# Editing a nanobody against tetratricopeptide repeat protein 19

A histidine, whose ring can both pack and hydrogen-bond, sits among leucines and charged residues on a helical face of the target, mitochondrial tetratricopeptide repeat protein 19 from Eupercaria. The binder is a 124-residue nanobody. All structures and binding outcomes here come from computation, not measurement.

Target sequence: MSDLATVLDLRGLHAEALALVRRAVDLSRSAGHPDQHVLLGNMAGILLHTGRLEDSVRFYLEALGLARQAGDQEAVDQIHLGLQEVKKRDQERKEKEEAAQK

Starting nanobody: DVQLVESGGGLVQPGGSLRLSCAYSGSISDLSIMDWYRQAPGKERELVAGIVSLGGGFADSTNYADSVKGRFTISRDSAKNTVYLQMNSLKPEDTAVYYCNAQLYRGPPRSDYWGQGTQVTVSS

In silico complex, binder last:
């Protein structure tokens, strides 16, 4: 389910990808699945691609906490890269807004 | 470089409270991830609580290990360059050296900074 959501995101089908990842996160939470941080990170990536930066941060931060508790350093590093991209896009959004007003 | 200095540790009875402080200095980016870890004798260092601040109007986000949820609270006072860990309802199993950690992502690899640690002992 997570892999299908990633493929849909790459093809620009963000709404369907979000719905699939949301379902996977819900299933993982009820089963206590050890991959919760991976699913949350995927959701954060989709939100980032749709420009929902604030929501993306929320999911990245939850994923980061779980990945650190699990000792999954690869996931931690990927989440940090995602947060850096959020910061970059937030800065670009602010620069465009400032330029438009001036 | 970032320098981290912990304080507030000590000896306390079970059920008691302590507040740890982590004062930081140096240049910190808008993105800051500040954590408290602890290490009990003979045990691996473990994450206790974390706080993430991205700046730019994003609210701070906190997370906790299951073993401390409801008892410990992490907070940040950015005007004082300090992160706090309020520890309530302390138990003997909370006995450990507590470390402050800061993570800055300036490019691969990320930069990690650690304080020297402060001892917390919970004993009757």
């Amino acid at each position: 389910m997570s892999d299908l959501a990633t493929v849909l995101d790459l093809r620009g089908l963000h709404a369907e990808a979000l719905a699939l990842v949301r379902r996977a996160v819900d299933l993982s939470r009820s089963a206590g699945h050890p991959d919760q941080h991976v699913l949350l990170g995927n959701m954060a990536g989709i939100l980032l691609h749709t420009g929902r930066l604030e929501d993306s941060v929320r999911f990245y931060l939850e994923a980061l906490g779980l990945a650190r508790q699990a000792g999954d350093q690869e996931a931690v590093d990927q989440i940090h890269l995602g947060l850096q991209e959020v910061k970059k896009r937030d800065q670009e959004r602010k620069e465009k807004e400032e330029a438009a007003q001036k | 470089d970032v320098q981290l200095v912990e304080s507030g540790g000590g000896l306390v009875q079970p059920g008691g409270s302590l507040r740890l402080s982590c004062a930081y200095s140096g240049s910190i980016s808008d993105l800051s991830i500040m954590d408290w870890y602890r290490q009990a004798p003979g045990k691996e260092r473990e994450l206790v609580a974390g706080i993430v601040s991205l700046g730019g109007g994003f609210a701070d986000s906190t997370n906790y290990a299951d073993s401390v949820k409801g008892r410990f609270t992490i907070s940040r006072d950015s005007a004082k360059n300090t992160v706090y860990l309020q520890m309530n309802s302390l138990k003997p199993e909370d006995t450990a050296v507590y470390y402050c950690n800061a993570q800055l992502y300036r490019g691969p690899p990320r930069s990690d900074y650690w304080g020297q640690g402060t001892q917390v002992t919970v004993s009757s």

Residues are numbered sequentially along each chain, not by an antibody scheme. Each mutant is built from, and compared with, the parent sequence, meaning the best design so far.

## Mutant 1: F58G+Y105L+R110Y

The binder's F58, in CDR2, lies against target V57 and D90. In CDR3, Y105 meets target H80 and Q84, and R110 forms a salt bridge with target D77.

Predicted affinity worsens. The mutant has no reliable modelled placement. It gives up two aromatic contacts and a charge pair together, so no single edit can be blamed.

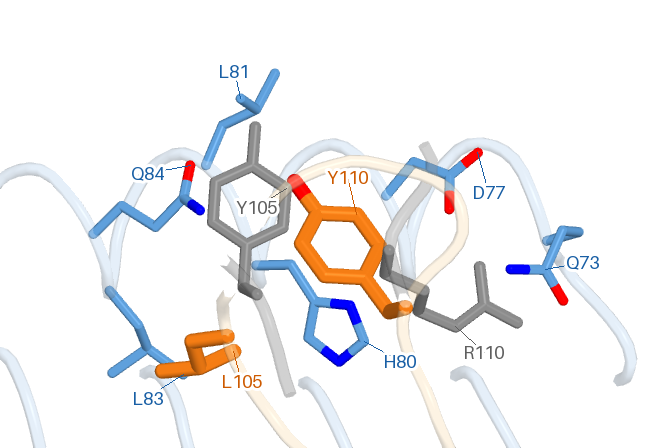
Y105L and R110Y near target D77, H80 and Q84, with old side chains gray, new ones orange and target residues blue. These views use one predicted model apiece and draw its polar contacts as dashes; a bond that most other predictions lack is treated as absent in the text.

## Mutant 2: L31N+M34L+F58Y

In CDR1, L31 touches target L83, while M34 has no lasting partner. The binder's F58 rests on target V57 and D90.

With these edits applied, binding is predicted to weaken. The modelled complex is too uncertain to show new contacts or separate the three effects.

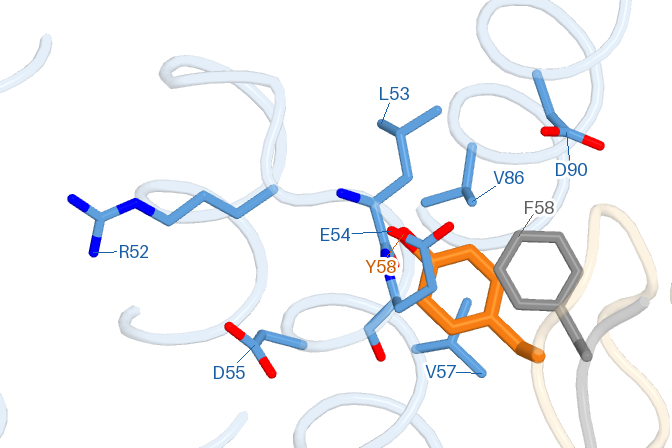
F58Y laid onto the parent's pose, near target E54, V57 and D90.

## Mutant 3: V52F

The small CDR2 residue V52 touches only L61 on the target.

Carrying V52F, the nanobody is predicted to bind more strongly, and it becomes the parent sequence. The ring reaches target L61, L64, H80 and L83, probably filling a largely hydrophobic space that valine cannot span. The binder also gains a backbone hydrogen bond from L31 to target H80, and contact between its L54 and target L83.

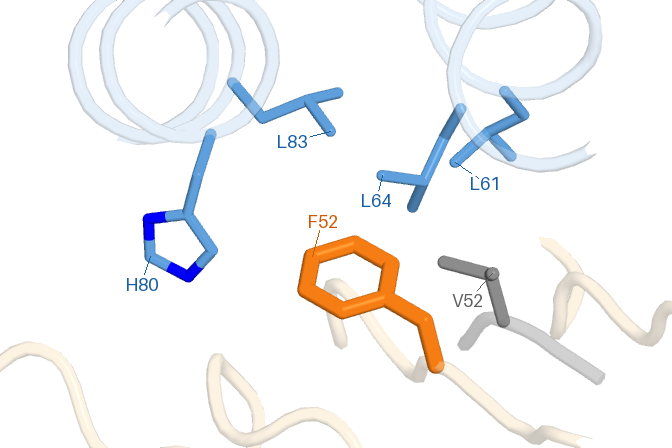
V52F among target L61, L64, H80 and L83.

## Mutant 4: D35A

The binder's D35, in CDR1, forms a salt bridge with target R68.

Grafting D35A onto the parent sequence greatly loosens its predicted grip. No dependable pose emerges. Alanine cannot pair with arginine's positive charge, so the missing salt bridge is the likely cause.

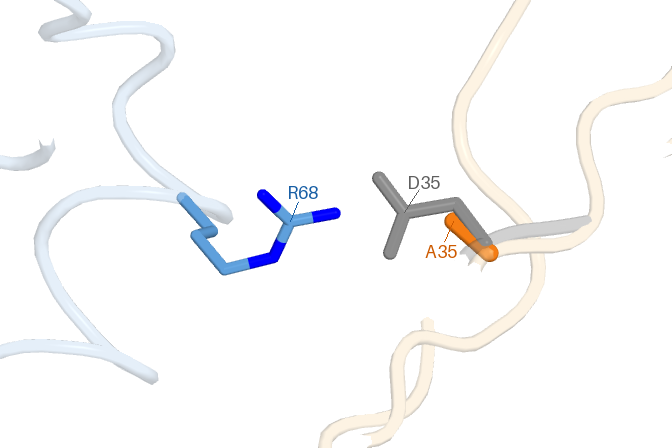
D35A laid onto the parent's pose, beside target R68.

## Mutant 5: L31Q

In the current parent, L31 leans on target K87 and hydrogen-bonds through its backbone to target H80.

Computed affinity falls sharply. Glutamine finds no steady partner, and the nanobody shifts. Its Q103 trades a hydrogen bond with target Q73 for one with R68, while its I33 leaves target H80 and its G56 leaves target K94. The cost may come from this wider rearrangement.

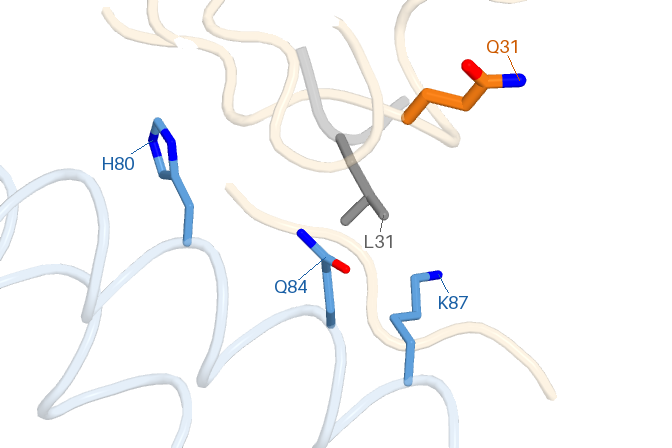
L31Q near target H80, Q84 and K87.

## Mutant 6: F58N+R110K

The binder's F58 contacts target E54, V57 and D90. Its R110 lies against target Q73 and pairs with D77.

With F58N+R110K applied, binding is expected to be much reduced. The nanobody cannot be placed with confidence. Asparagine lacks the ring's broad surface, and lysine keeps arginine's charge but not its reach or hydrogen-bonding geometry. Either could matter.

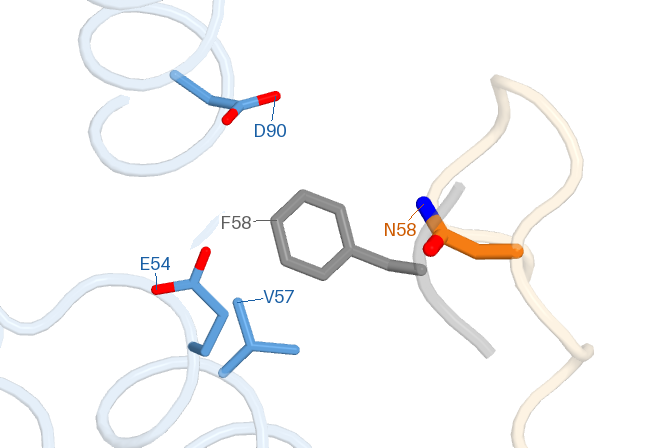
F58N laid onto the parent's pose, near target E54, V57 and D90.

## Mutant 7: Y105I

The binder's Y105 sits against target D77 and H80 and hydrogen-bonds to D77.

Carrying Y105I, the nanobody is a far weaker predicted binder. Its contacts are unresolved, but isoleucine has neither a flat ring nor a hydroxyl, both of which plausibly suit this polar patch.

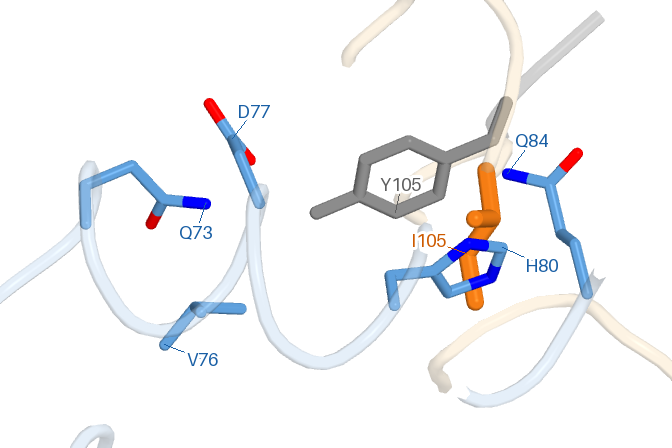
Y105I laid onto the parent's pose, near target V76, D77 and H80.

## Mutant 8: L31I+D35G

The binder's L31 meets target K87 and, through its backbone, H80. Its D35 pairs with target R68.

Adding both edits loosens the modelled grip severely, leaving no trustworthy pose. Given the result for D35A, losing the carboxylate could be explanation enough, though L31I's share is unknown.

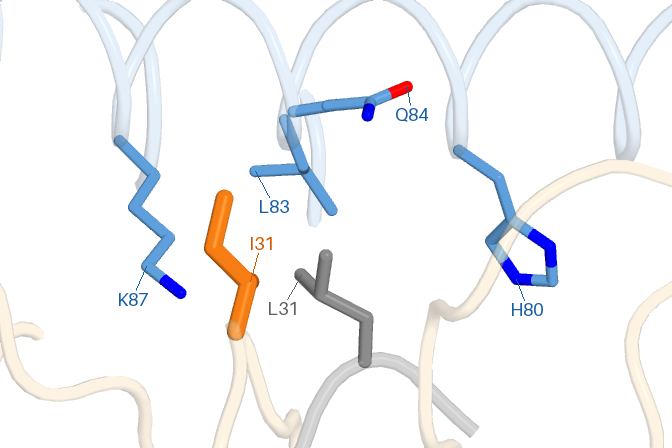
L31I near target H80, L83, Q84 and K87.

## Mutant 9: L31V

This edit shortens the binder's L31, the neighbor of target H80 and K87, while keeping it hydrophobic.

Predicted affinity declines. Valine only grazes target K87, and binder Q103 loses its hydrogen bond to target Q73. Branching close to the backbone may suit this loop poorly.

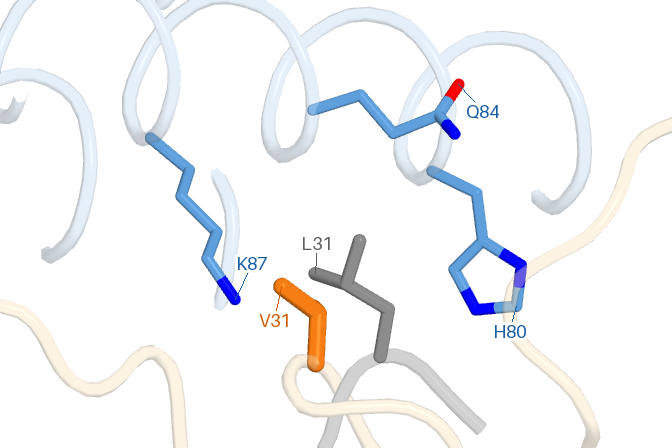
L31V near target H80, Q84 and K87.

## Mutant 10: L31G+F58Y

One edit removes the binder's L31 side chain from target K87. The other adds a hydroxyl to the ring touching target E54, V57 and D90.

With L31G+F58Y applied, predicted binding is enhanced, and both edits join V52F in the parent sequence. G31 keeps the backbone bond to target H80, while Y58 stays on target V57 and hydrogen-bonds to D90. Other contacts shuffle: binder I33 moves from target H80 to R68, and binder L47 reaches target Q69.

The new hydrogen bond and glycine's flexibility may each help, but neither edit is tested alone. F58Y also appears in mutant 2, so it does not guarantee a gain.

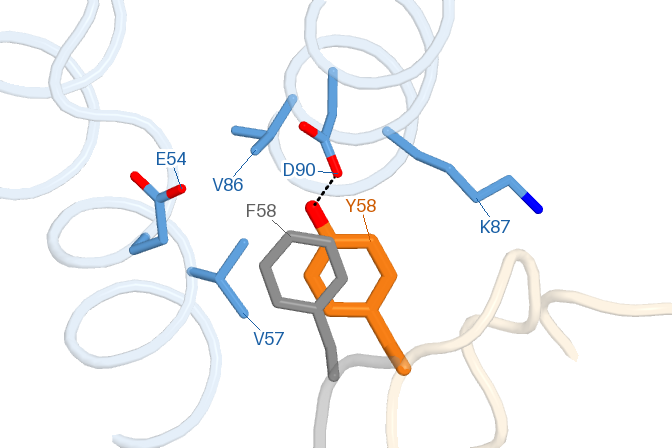
F58Y near target V57, K87 and D90.

## Mutant 11: I33F+D112N

The CDR1 residue I33 rests against target R68, while D112, in CDR3, has no consistent target contact.

Carrying this pair, the nanobody is expected to bind more weakly than the parent sequence. F33 reaches target L64, R68 and H80, and N112 stays unengaged. Despite some new framework contacts, binder L47 loses target R68 and Q69, and binder Q103 loses target Q73. The larger ring may gain contacts at its neighbors' expense.

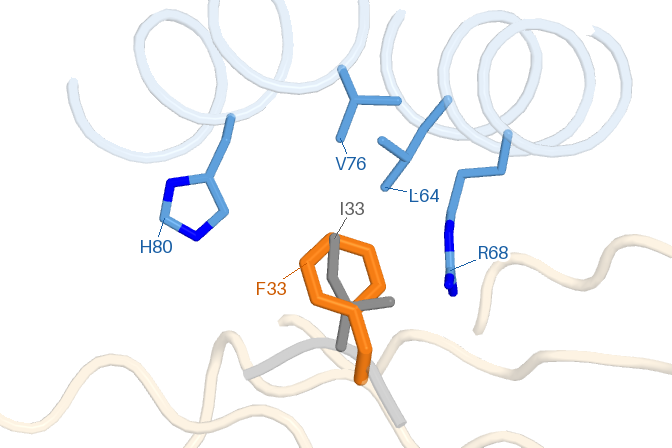
I33F near target L64, R68, V76 and H80.

## Mutant 12: F52I

The binder's F52 spans target L61, L64, H80 and L83.

Grafting F52I onto the parent sequence greatly weakens its computed hold. Of those partners, isoleucine keeps only L64. As with the original valine, being hydrophobic seems insufficient without the reach of a ring.

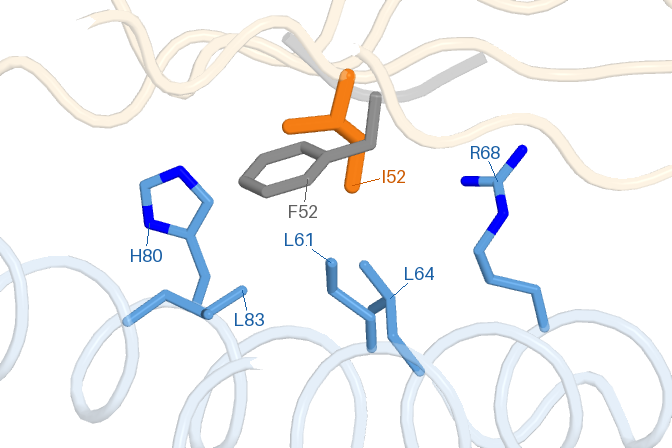
F52I among target L61, L64, H80 and L83.

## Mutant 13: I33F

The binder's I33, which touches target R68, now changes alone.

Modelled affinity drops steeply. F33 contacts target L64 and R68, but binder L47 again loses target R68 and Q69, and binder Q103 its bond to target Q73. These losses therefore do not require D112N. In this parent, the ring appears to disturb the surrounding interface.

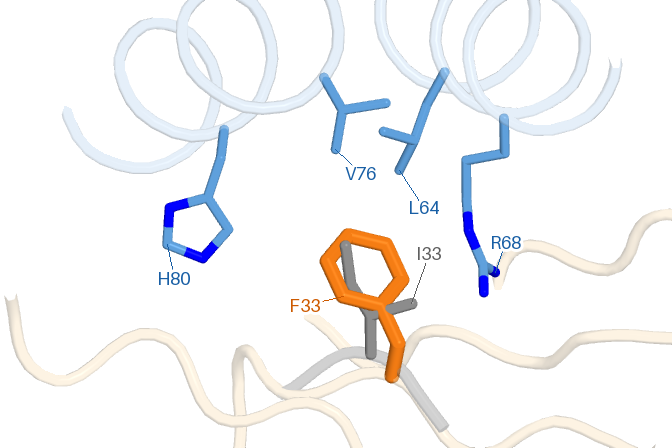
I33F beside target L64, R68, V76 and H80.

## Mutant 14: P109S

P109, in the binder's CDR3, makes no sustained contact with the target.

With P109S applied, predicted binding is about the same, and the parent sequence stays as it is. Serine also lacks a partner, although neighboring R110 adds packing against target D77. The position seems to tolerate losing proline's rigidity.

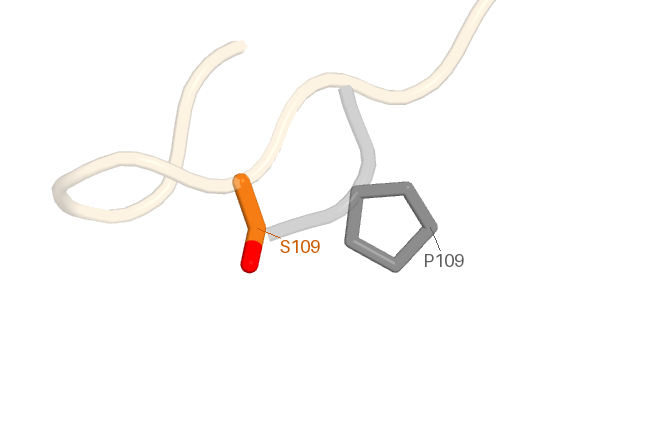
P109S, with no target residue close enough to draw.

## Mutant 15: M34L+S53I

The binder's M34 just brushes target R68, and its S53, in CDR2, has no steady partner.

Carrying M34L+S53I, the nanobody is predicted to bind far more weakly. Neither new side chain engages the target, yet binder G31, L47 and L54 lose contacts with target H80, Q69 and K87, respectively. The effect is probably indirect, through the way the loops are supported.

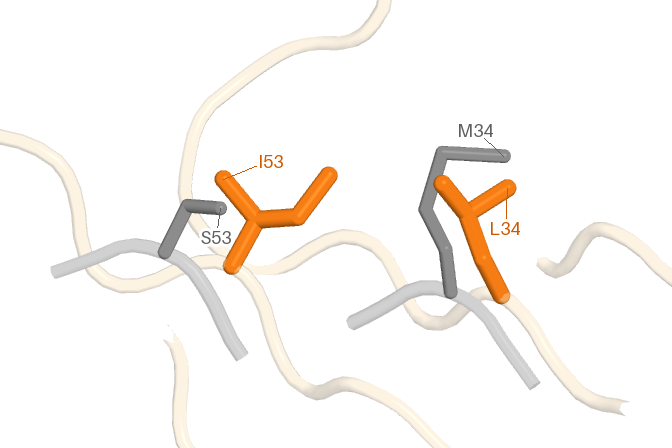
M34L and S53I, with no target residue close enough to draw.

## Mutant 16: D35Y

An aromatic side chain replaces the binder's D35, the salt-bridge partner of target R68.

Grafting in D35Y loosens the predicted grip drastically, and no clear binding arrangement is found. Tyrosine fares poorly, as alanine does, suggesting that the lost negative charge matters more than size.

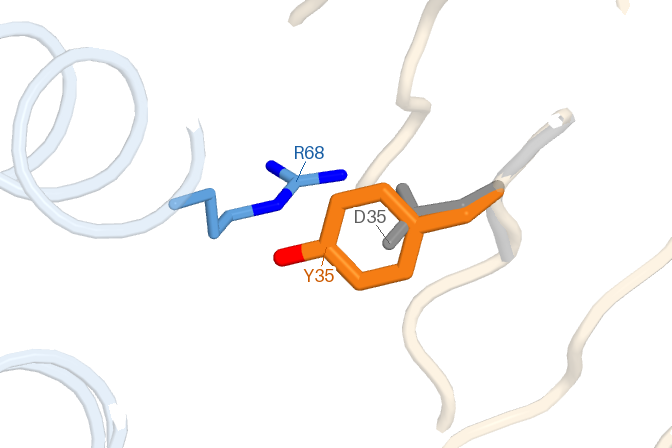
D35Y laid onto the parent's pose, beside target R68.

## Mutant 17: F52Y

This edit adds a hydroxyl to the binder's F52, amid target L61, L64, H80 and L83.

Predicted affinity worsens. Tyrosine keeps the leucine contacts and hydrogen-bonds to target H80, but binder G31 loses its own bond to that histidine. Binder I33 and L47 also lose target R68 and Q69, respectively. The hydroxyl may be competing for a partner already in use.

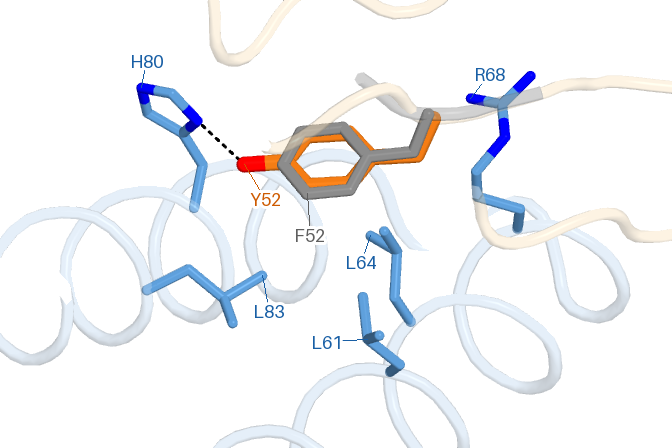
F52Y among target L61, L64, H80 and L83.

## Mutant 18: I33F+M34L+S53I

In the parent, I33 lies against target R68, M34 skims the same arginine, and S53 has no regular target contact.

With all three edits applied, binding is predicted to improve, and this mutant becomes the parent sequence. F33 contacts target L64, R68 and V76, while binder L34 and I53 have no steady partners. Binder L47 keeps its contacts this time, and binder R110 gains a hydrogen bond to target H80, although the binder's G31, Q103 and Y105 lose hydrogen bonds.

Separately, I33F and M34L+S53I each carry a large predicted penalty. Perhaps the latter edits reshape the loops enough to accommodate the ring, but the contacts alone do not establish this.

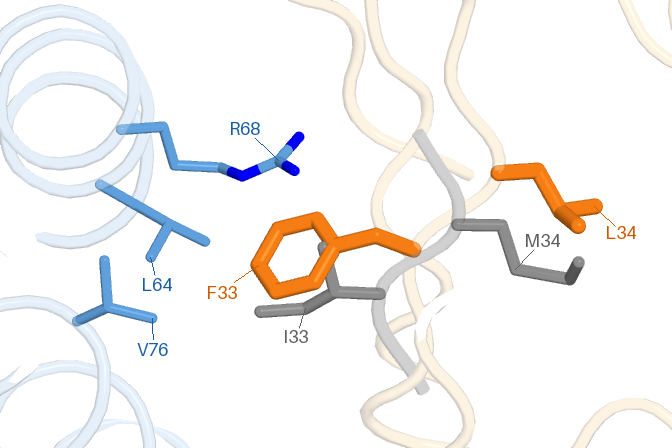
I33F and M34L near target L64, R68 and V76.

## Mutant 19: P108S

P108, in the binder's CDR3, has no persistent contact with the target.

Carrying P108S, the nanobody is a much weaker predicted binder than the parent sequence. Serine makes no steady contact either, yet the nanobody adopts a different pose. Local contacts do not explain this, though proline may help hold CDR3 in shape.

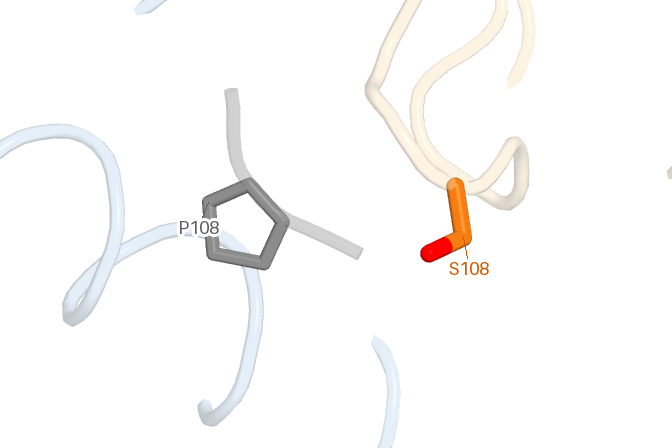
P108S, with the old binder laid onto the new pose and no target residue close enough to draw.

## The resulting design and what the target wants

The best design is mutant 18, which differs from the start by L31G+I33F+M34L+V52F+S53I+F58Y. Its predicted binding is far better than that of the starting nanobody, with moderate confidence in the modelled interface.

Final sequence: DVQLVESGGGLVQPGGSLRLSCAYSGSISDGSFLDWYRQAPGKERELVAGIFILGGGYADSTNYADSVKGRFTISRDSAKNTVYLQMNSLKPEDTAVYYCNAQLYRGPPRSDYWGQGTQVTVSS

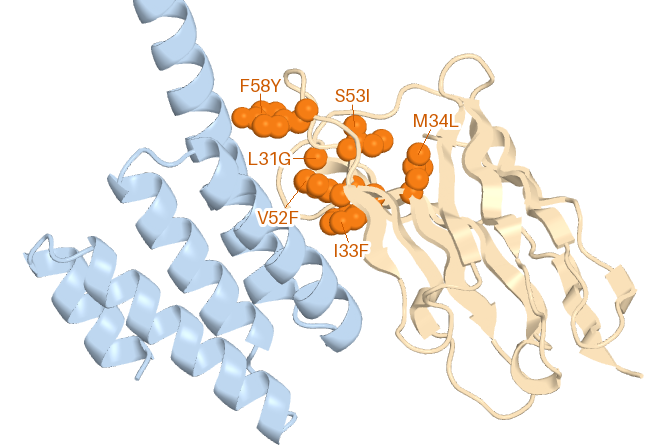
The whole final complex, with the target pale blue, the binder pale orange and side chains that differ from the start as orange spheres.

The predictions favor an aromatic center with polar partners around it. At binder position 52, phenylalanine covers target L61, L64, H80 and L83 and outperforms valine, isoleucine and tyrosine. At position 35, they favor aspartate opposite target R68, an arginine that binder F33 and L47 also touch. Phenylalanine at 33 is favored only in company with M34L+S53I.

Around that center, the preferred design has tyrosine at 58 bonding to target D90, introduced together with glycine at 31. Binder D30 pairs with target K87, and binder L54 lies against target L83 and K87. In CDR3, the predictions favor tyrosine at 105 against target H80. They also favor keeping arginine at 110 opposite target D77, although that position is never edited alone.

The predictions argue against removing the charge at 35, replacing the rings at 52 or 105 with aliphatic side chains, putting glutamine or valine at 31, and exchanging proline 108 for serine. They favor keeping the binder's F33, L34 and I53 together as a set.